Target, a VapC family toxin of a type II toxin-antitoxin system from Phascolarctobacterium: MKLLLDTHILLWAITNDQELTETTKELILCADNDIYFSIISVWEVQLKHLAHPKALPIDGEQFASYCKDSGFKCLPLNCKPIFLLKKLRRKQESAPHKDPFDRLLICQALDENMLFITHDHLLNDYDVANVVSV

Starting nanobody, numbered sequentially along the chain: QVQLVESGGGSAQPGGSLRLSCAVSGSTLPIYAMGWFRQAPGKQRELVARIKGIDGTTNYADSVKGRFTISRDNGWNTVYLQSNSLKPEDSAVYYCNVAESHLVRGVTSDYWGQGTQVTVSS

Co-folded model of the target and the binder:
């Protein structure tokens, strides 16, 4: 399966952090799965590092290098996922909290026929079939 | 090879302070934690303080909480231990520790410095 990992899961995976669940480890280590990291996640890490370097001490360049060393495939960004943002709908009665990086990642995964693997259960509030919360 | 160089050890009076530093070089894998351990004569090495590489979360031994503060620079090149309100029971050799871990490669490695002596007079 083609799996796009969210930014937090990628950060946990590259350092083998204890926040990484056993289910998520099994998905990452399964030989039949192709693991992807998006340029959007590289951008998110870079921005968070520049804003709060003590809270996130790696920058986007280190993050991308560690992802590649883990055998994760880089997913470049084109315009098509960006255009899909206007079609991305939430189910009624959903909580209002939204991360613009998460929304674009969902759209990129939709465009590429990937499952989007996320630690954030609130992302199940989107009216899409490709979000898997772990 | 990962190399760890401790400094800042020495003698102190009770209630005094010391600042330990550890310079880290040669790391080729992601660092998931940095920390300080100590070993007094006849005792096992014990955790003093640890800081996670990704989010800066800290963990302290109960015996040093409120007195010791671990910190690092932004580049993972140096880890510090600010040791305040020192007691004779804090006398030990203090070791810097760096933990590298890589999920997909299945590697977990700990690296240790040579140690620096902290002696608190009674």
């Amino acid at each position: 399966m083609k799996l796009l990992l969210d930014t937090h899961i990628l950060l946990w995976a590259i350092t083998n952090d204890q926040e990484l669940t056993e289910t998520t480890k099994e998905l990452i280590l399964c030989a039949d799965n192709d693991i992807y990291f998006s340029i959007i996640s590289v951008w998110e890490v870079q921005l968070k590092h520049l804003a709060h370097p003590k809270a996130l001490p790696i920058d986007g360049e280190q993050f991308a290098s560690y992802c590649k060393d883990s055998g994760f495939k880089c997913l470049p960004l084109n315009c098509k996922p960006i255009f899909l943002l206007k079609k991305l709908r939430r189910k009624q009665e959903s909580a209002p909290h939204k991360d613009p990086f998460d929304r674009l990642l969902i759209c990129q995964a939709l465009d590429e026929n990937m499952l989007f693997i996320t630690h954030d259960h609130l992302l199940n509030d989107y009216d899409v079939a490709n979000v898997v919360s772990v | 090879q990962v190399q760890l160089v401790e400094s800042g050890g020495g003698s102190a009076q009770p209630g005094g302070s010391l600042r330990l530093s550890c310079a880290v070089s040669g790391s080729t894998l992601p660092i998931y934690a940095m920390g300080w351990f100590r070993q007094a004569p006849g005792k096992q090495r014990e955790l003093v303080a640890r800081i996670k590489g990704i989010d800066g979360t800290t963990n302290y031994a109960d015996s040093v909480k409120g007195r010791f503060t671990i910190s690092r620079d932004n580049g993972w090149n140096t880890v510090y231990l600010q040791s305040n309100s020192l007691k004779p029971e804090d006398s030990a050799v203090y070791y810097c520790n760096v933990a590298e871990s890589h999920l997909v490669r299945g590697v977990t490695s700990d690296y240790w410095g040579q140690g620096t002596q902290v002696t608190v007079s009674s």

All structures and binding outcomes here are computed predictions, and none has been measured in an experiment.

## Round 1: position 101

Q: What happens when the binder's CDR3 takes the mutation S101→W?

A: It is predicted to diminish binding. S101 hydrogen-bonds to target N16, and with tryptophan the binder can no longer be placed reliably. The large ring probably does not fit where the small hydroxyl sits. The starting design remains the baseline.

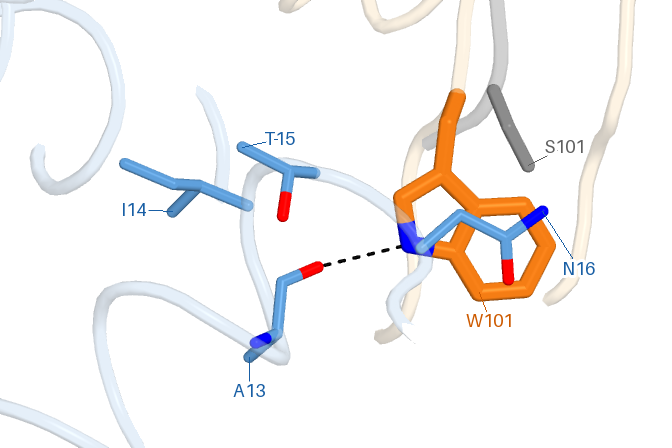
S101→W beside target A13, I14, T15 and N16, with the old side chain gray, the new one orange and target residues blue. Each close-up shows one of several predicted models, with close polar atoms joined by dashes; some don't hold up in repeat predictions, and the text doesn't count them.

## Round 2: positions 30 and 103

Q: How about P30→Y in CDR1 with L103→N in CDR3?

A: The pair is predicted to diminish binding and is dropped. P30 rests against target I14, T15 and Y66, while L103 lies among target A13, N16, K25, I28 and L29. The variant's placement is uncertain, and either mutation could disturb this largely nonpolar packing.

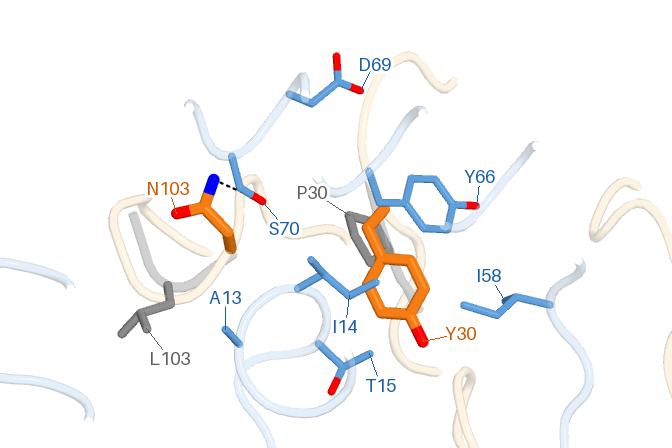
P30→Y and L103→N, with target residues including I14, T15, Y66 and S70.

## Round 3: positions 99 and 109

Q: What do A99→L and S109→Y, both in CDR3, do?

A: Together they are predicted to boost binding, and both enter the baseline. Neither position touches the target consistently, before or after, and binder R72 loses its hydrogen bond to the backbone of target K54. The contacts do not explain the gain, and neither mutation can be credited alone.

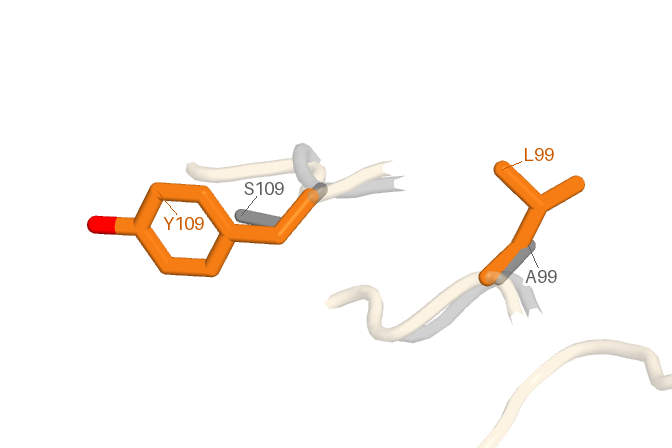
A99→L and S109→Y, with no target residue near enough to draw.

## Round 4: position 53

Q: What follows from G53→R in CDR2?

A: Predicted binding diminishes sharply, so glycine stays. G53 only grazes target P57 and I58, and the arginine variant has no dependable bound arrangement. There may be little room for a side chain here, or the loop may need glycine's backbone freedom.

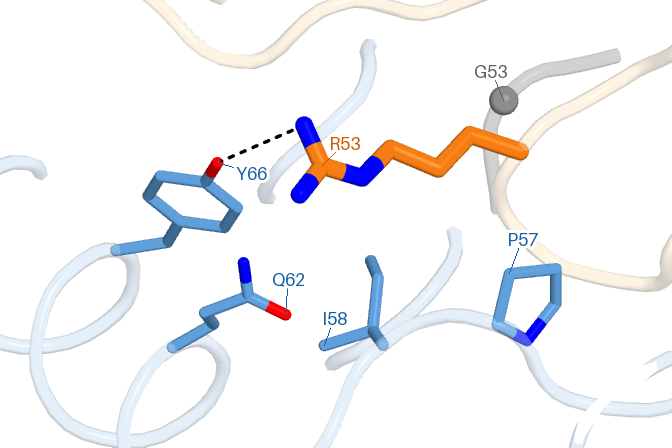
G53→R near target P57, I58, Q62 and Y66.

## Round 5: positions 52 and 104

Q: How does K52→Y in CDR2 fare alongside V104→N in CDR3?

A: They are predicted to diminish binding greatly, and neither is kept. K52 forms a salt bridge with target D17, and V104 sits against target S70 and F72. The new contacts cannot be read with confidence, but losing either the positive charge or the nonpolar surface could be costly.

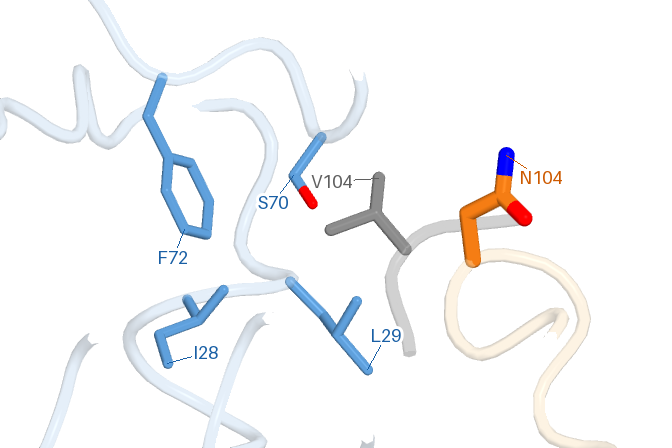
V104→N, with the variant laid onto the earlier design's pose, near target I28, L29, S70 and F72.

## Round 6: position 56

Q: What does G56→E in CDR2 do?

A: It is predicted to boost binding greatly and joins the baseline. Glycine only brushes target K54, A55 and P57, whereas glutamate packs against K54 and A55. Binder R72 regains its hydrogen bond to the backbone of target K54, binder Y32 gains contact with target N16, and binder I54 with target W12. The added side chain probably fills unused space and steadies the interface. Its charge may suit the nearby lysine, though the modelled contact is packing rather than a salt bridge.

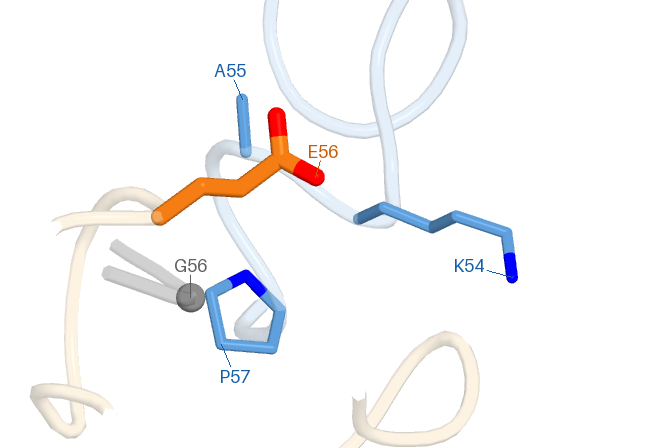
G56→E beside target K54, A55 and P57.

## Round 7: positions 54 and 101

Q: What about I54→M in CDR2 with S101→A in CDR3?

A: Predicted binding diminishes steeply, and the baseline stands. I54 nestles against target L11, W12 and T15, while S101 bonds to target N16. Methionine trades a branched shape for a flexible one, and alanine removes the hydroxyl. Either could be why the variant has no clear placement.

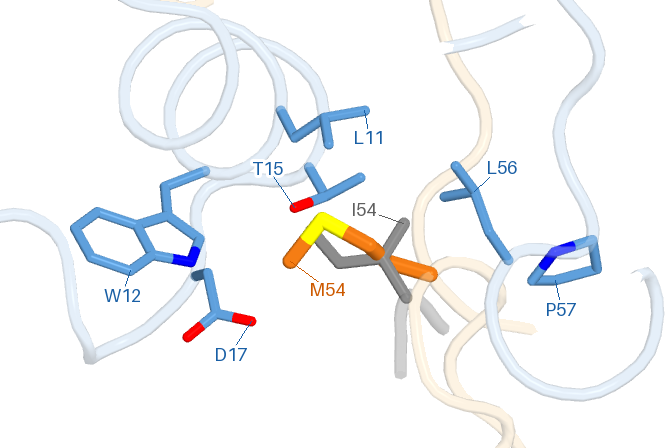
I54→M among target residues including L11, W12, T15 and L56.

## Round 8: position 55

Q: How does the design respond to D55→Y in CDR2?

A: The mutation is predicted to diminish binding greatly and is discarded. D55 sits near the like-charged target D17 and shares a backbone hydrogen bond with target A55. Tyrosine removes the possible repulsion, yet leaves the binding geometry in doubt. Perhaps the ring is too bulky, or aspartate helps shape the loop.

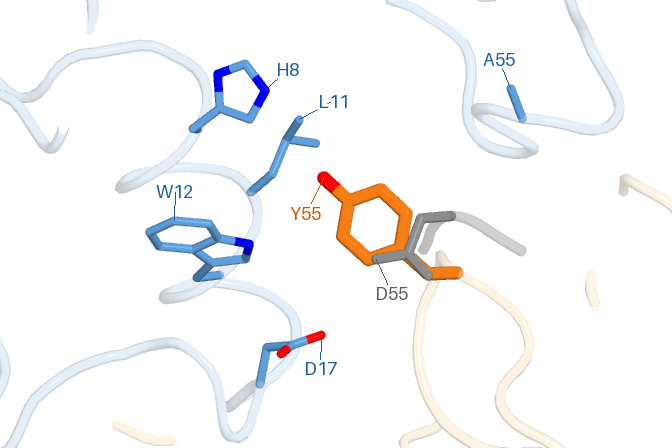
D55→Y near target H8, L11, W12, D17 and A55.

## Round 9: position 53

Q: What is the effect of G53→N in CDR2?

A: It is predicted to diminish binding sharply, and G53 is retained. Glycine grazes target P57, and asparagine only skims P57 and I58, while binder Y32 loses its packing against target N16. Taken with the arginine result, this suggests that the loop sits best without a side chain here.

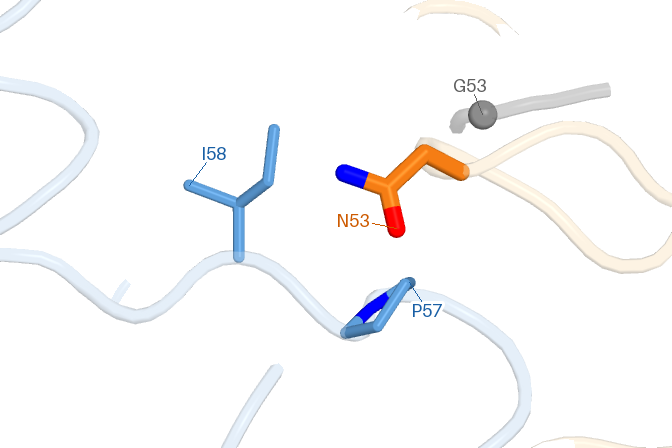
G53→N beside target P57 and I58.

## Round 10: positions 54 and 55

Q: What comes of I54→L and D55→E, neighbours in CDR2?

A: Predicted binding diminishes greatly, so both are set aside. In the baseline, I54 contacts target L11, W12 and T15, and D55, near target D17, bonds backbone to backbone with target A55. The variant yields no trustworthy arrangement. Since both mutations preserve chemical class, branching or length probably matters at one or both positions.

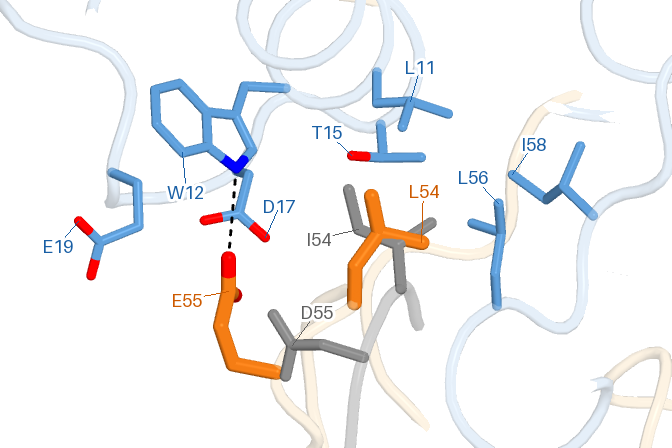
I54→L and D55→E, with target residues including L11, W12, T15 and D17.

## Round 11: position 32

Q: What happens with Y32→N in CDR1?

A: The mutation is predicted to boost binding greatly and is carried forward. Tyrosine lies against target N16, D17 and Q18, hydrogen-bonding to Q18. Asparagine instead bonds to the backbone of target T15 and N16. Binder K52 adds packing against target D17 and a salt bridge with target E19, while binder I54 gains target L56 and loses W12. The short amide seems to match the exposed backbone and may let CDR2 settle more favorably.

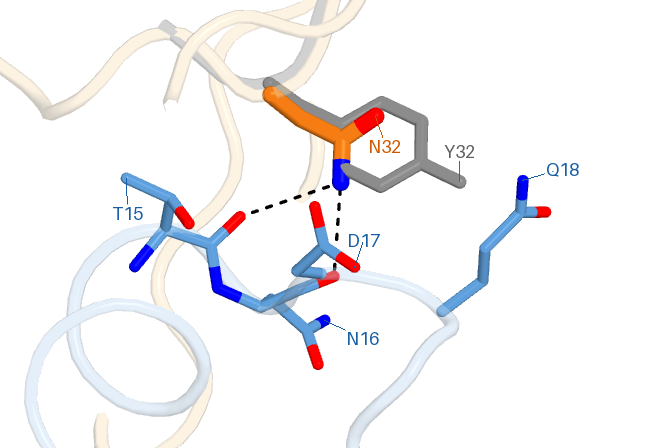
Y32→N beside target T15, N16, D17 and Q18.

## Round 12: positions 54 and 104

Q: How do I54→Q in CDR2 and V104→L in CDR3 fare?

A: They are predicted to diminish binding steeply and are not kept. I54 contacts target L11, T15, L56 and I58, of which glutamine keeps only T15, adding a hydrogen bond to target D17. L104 extends valine's contact with target S70 to I28 and F72, but binder L103 loses I28. The lost nonpolar packing plausibly outweighs the additions, though the mutations cannot be judged separately.

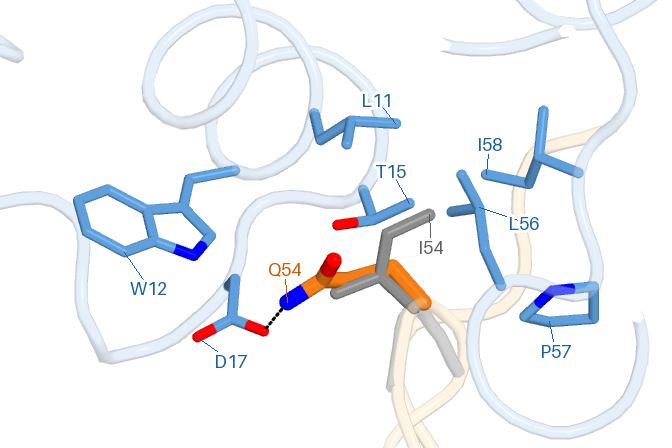
I54→Q among target residues including L11, T15, D17, L56 and I58.

## Round 13: position 32

Q: What follows from N32→F in CDR1?

A: Predicted binding diminishes greatly, and asparagine stays. Phenylalanine touches target T15, but its ring cannot replace the hydrogen bonds to the T15 and N16 backbone. Binder K52 loses its salt bridge to target E19, and binder I54 loses target L56 and I58. A backbone bond gained between binder D55 and target A55 apparently does not compensate.

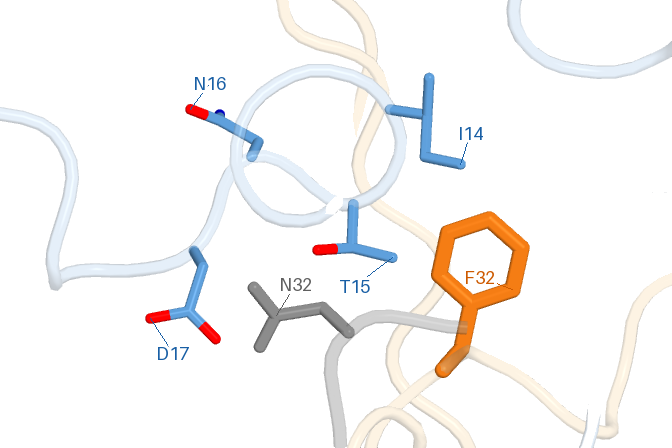
N32→F beside target I14, T15, N16 and D17.

## Round 14: position 101

Q: What about S101→Y in CDR3?

A: It is predicted to diminish binding sharply, leaving the baseline unchanged. Serine bonds to target N16, whereas the tyrosine variant cannot be positioned with any certainty. Tyrosine also has a hydroxyl, but probably holds it too far out and, like tryptophan, crowds the site.

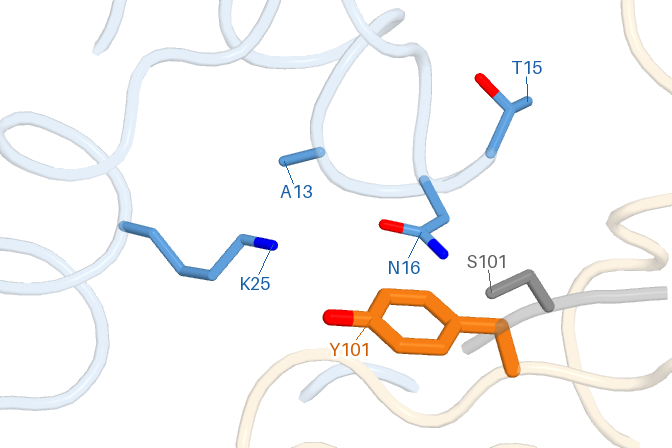
S101→Y near target A13, T15, N16 and K25.

## Round 15: positions 52 and 55

Q: What do K52→Y and D55→F do together in CDR2?

A: The pair is predicted to diminish binding greatly and is dropped. Y52 keeps contact with target Q18 but lacks lysine's salt bridges to D17 and E19. F55 removes the like charge near target D17 and lies against H8, L11 and W12. Binder N74 gains contact with target K54, but binder E56 loses K54 and A55, and binder R72 loses its bond to K54. The new aromatic packing seems a poor exchange for these losses.

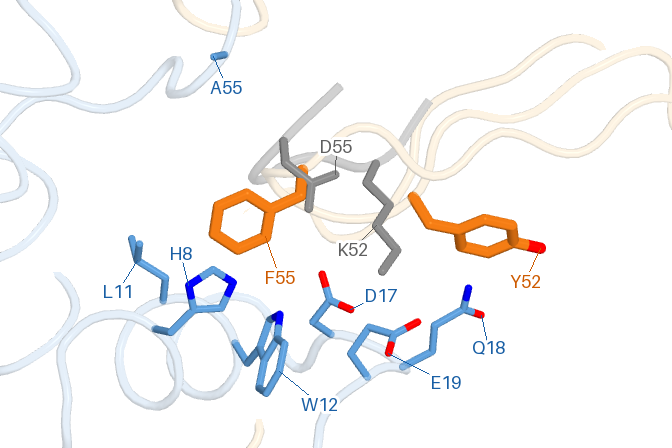
K52→Y and D55→F, with target residues including H8, W12, D17, Q18 and E19.

## Round 16: position 103

Q: How does the design respond to L103→E in CDR3?

A: Predicted binding diminishes steeply, so leucine remains. L103 fits among target A13, N16, K25, I28 and L29, and with glutamate no reliable complex emerges. Burying a charge in this mostly nonpolar patch is probably costly, even with K25 nearby.

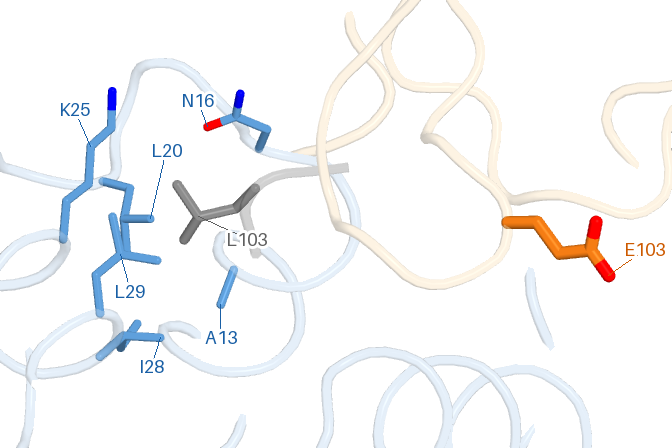
L103→E, with the variant laid onto the earlier design's pose, near target residues including A13, K25, I28 and L29.

## Round 17: positions 30 and 104

Q: What comes of P30→L in CDR1 with V104→P in CDR3?

A: They are predicted to diminish binding greatly, and both are discarded. P30 meets target I14, T15 and Y66, and V104 meets target S70, but the variant's contacts are unclear. Proline restricts the backbone, so removing or adding one could reshape either loop.

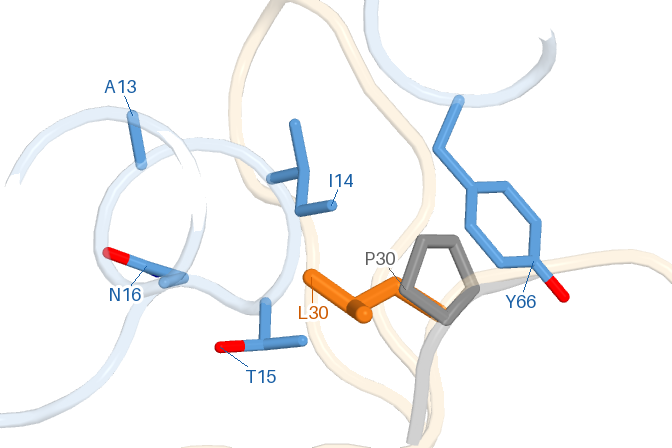
P30→L, with the variant laid onto the earlier design's pose, near target residues including I14, T15 and Y66.

## Round 18: positions 32 and 52

Q: What is the effect of N32→L in CDR1 with K52→R in CDR2?

A: Predicted binding diminishes sharply, and the baseline holds. N32 bonds to the backbone of target T15 and N16, and K52 pairs with target D17 and E19. Where the variant sits is unresolved. Leucine's side chain cannot hydrogen-bond, and arginine keeps the charge but changes its reach, so either may contribute.

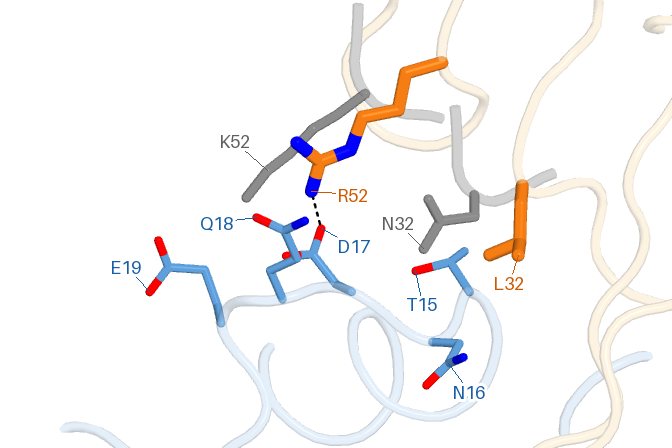
N32→L and K52→R beside target T15, N16, D17, Q18 and E19.

## What this target wants

The best design carries Y32→N, G56→E, A99→L and S109→Y, which together are predicted to boost binding greatly over the start. Its interface is modelled with confidence.

Final sequence: QVQLVESGGGSAQPGGSLRLSCAVSGSTLPINAMGWFRQAPGKQRELVARIKGIDETTNYADSVKGRFTISRDNGWNTVYLQSNSLKPEDSAVYYCNVLESHLVRGVTYDYWGQGTQVTVSS

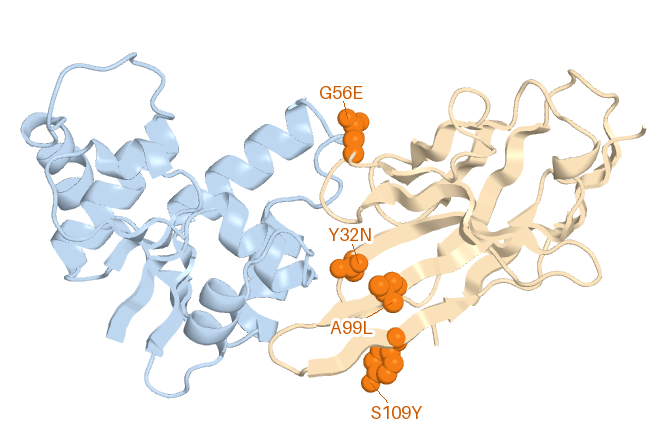
The whole final complex, with the target pale blue, the binder pale orange and side chains that differ from the start as orange spheres.

Along target T15 to E19, the predictions favor well-fitted polar groups on the binder: a short amide at 32 for the backbone, a small hydroxyl at 101 for N16, and lysine at 52 for D17 and E19. Along target P53 to P57, they favor glutamate at 56 and glycine at 53, with binder framework residues R72, N74 and W76 adding contacts that no mutation tests directly.

For nonpolar packing, they favor leucine at 103 against target A13, I28 and L29, isoleucine at 54 against L11, L56 and I58, proline at 30 against I14 and Y66, and valine at 104 beside S70. The evidence for binder positions 30, 52, 54 and 104 comes only from paired mutations, as does the unexplained benefit of L99 and Y109.

The predictions argue against aromatic rings at binder positions 32, 55 and 101, added bulk at 53, and a negative charge at 103. They favor keeping D55 despite its like-charged neighbour, and preserving existing hydrogen bonds and salt bridges over trading them for new packing.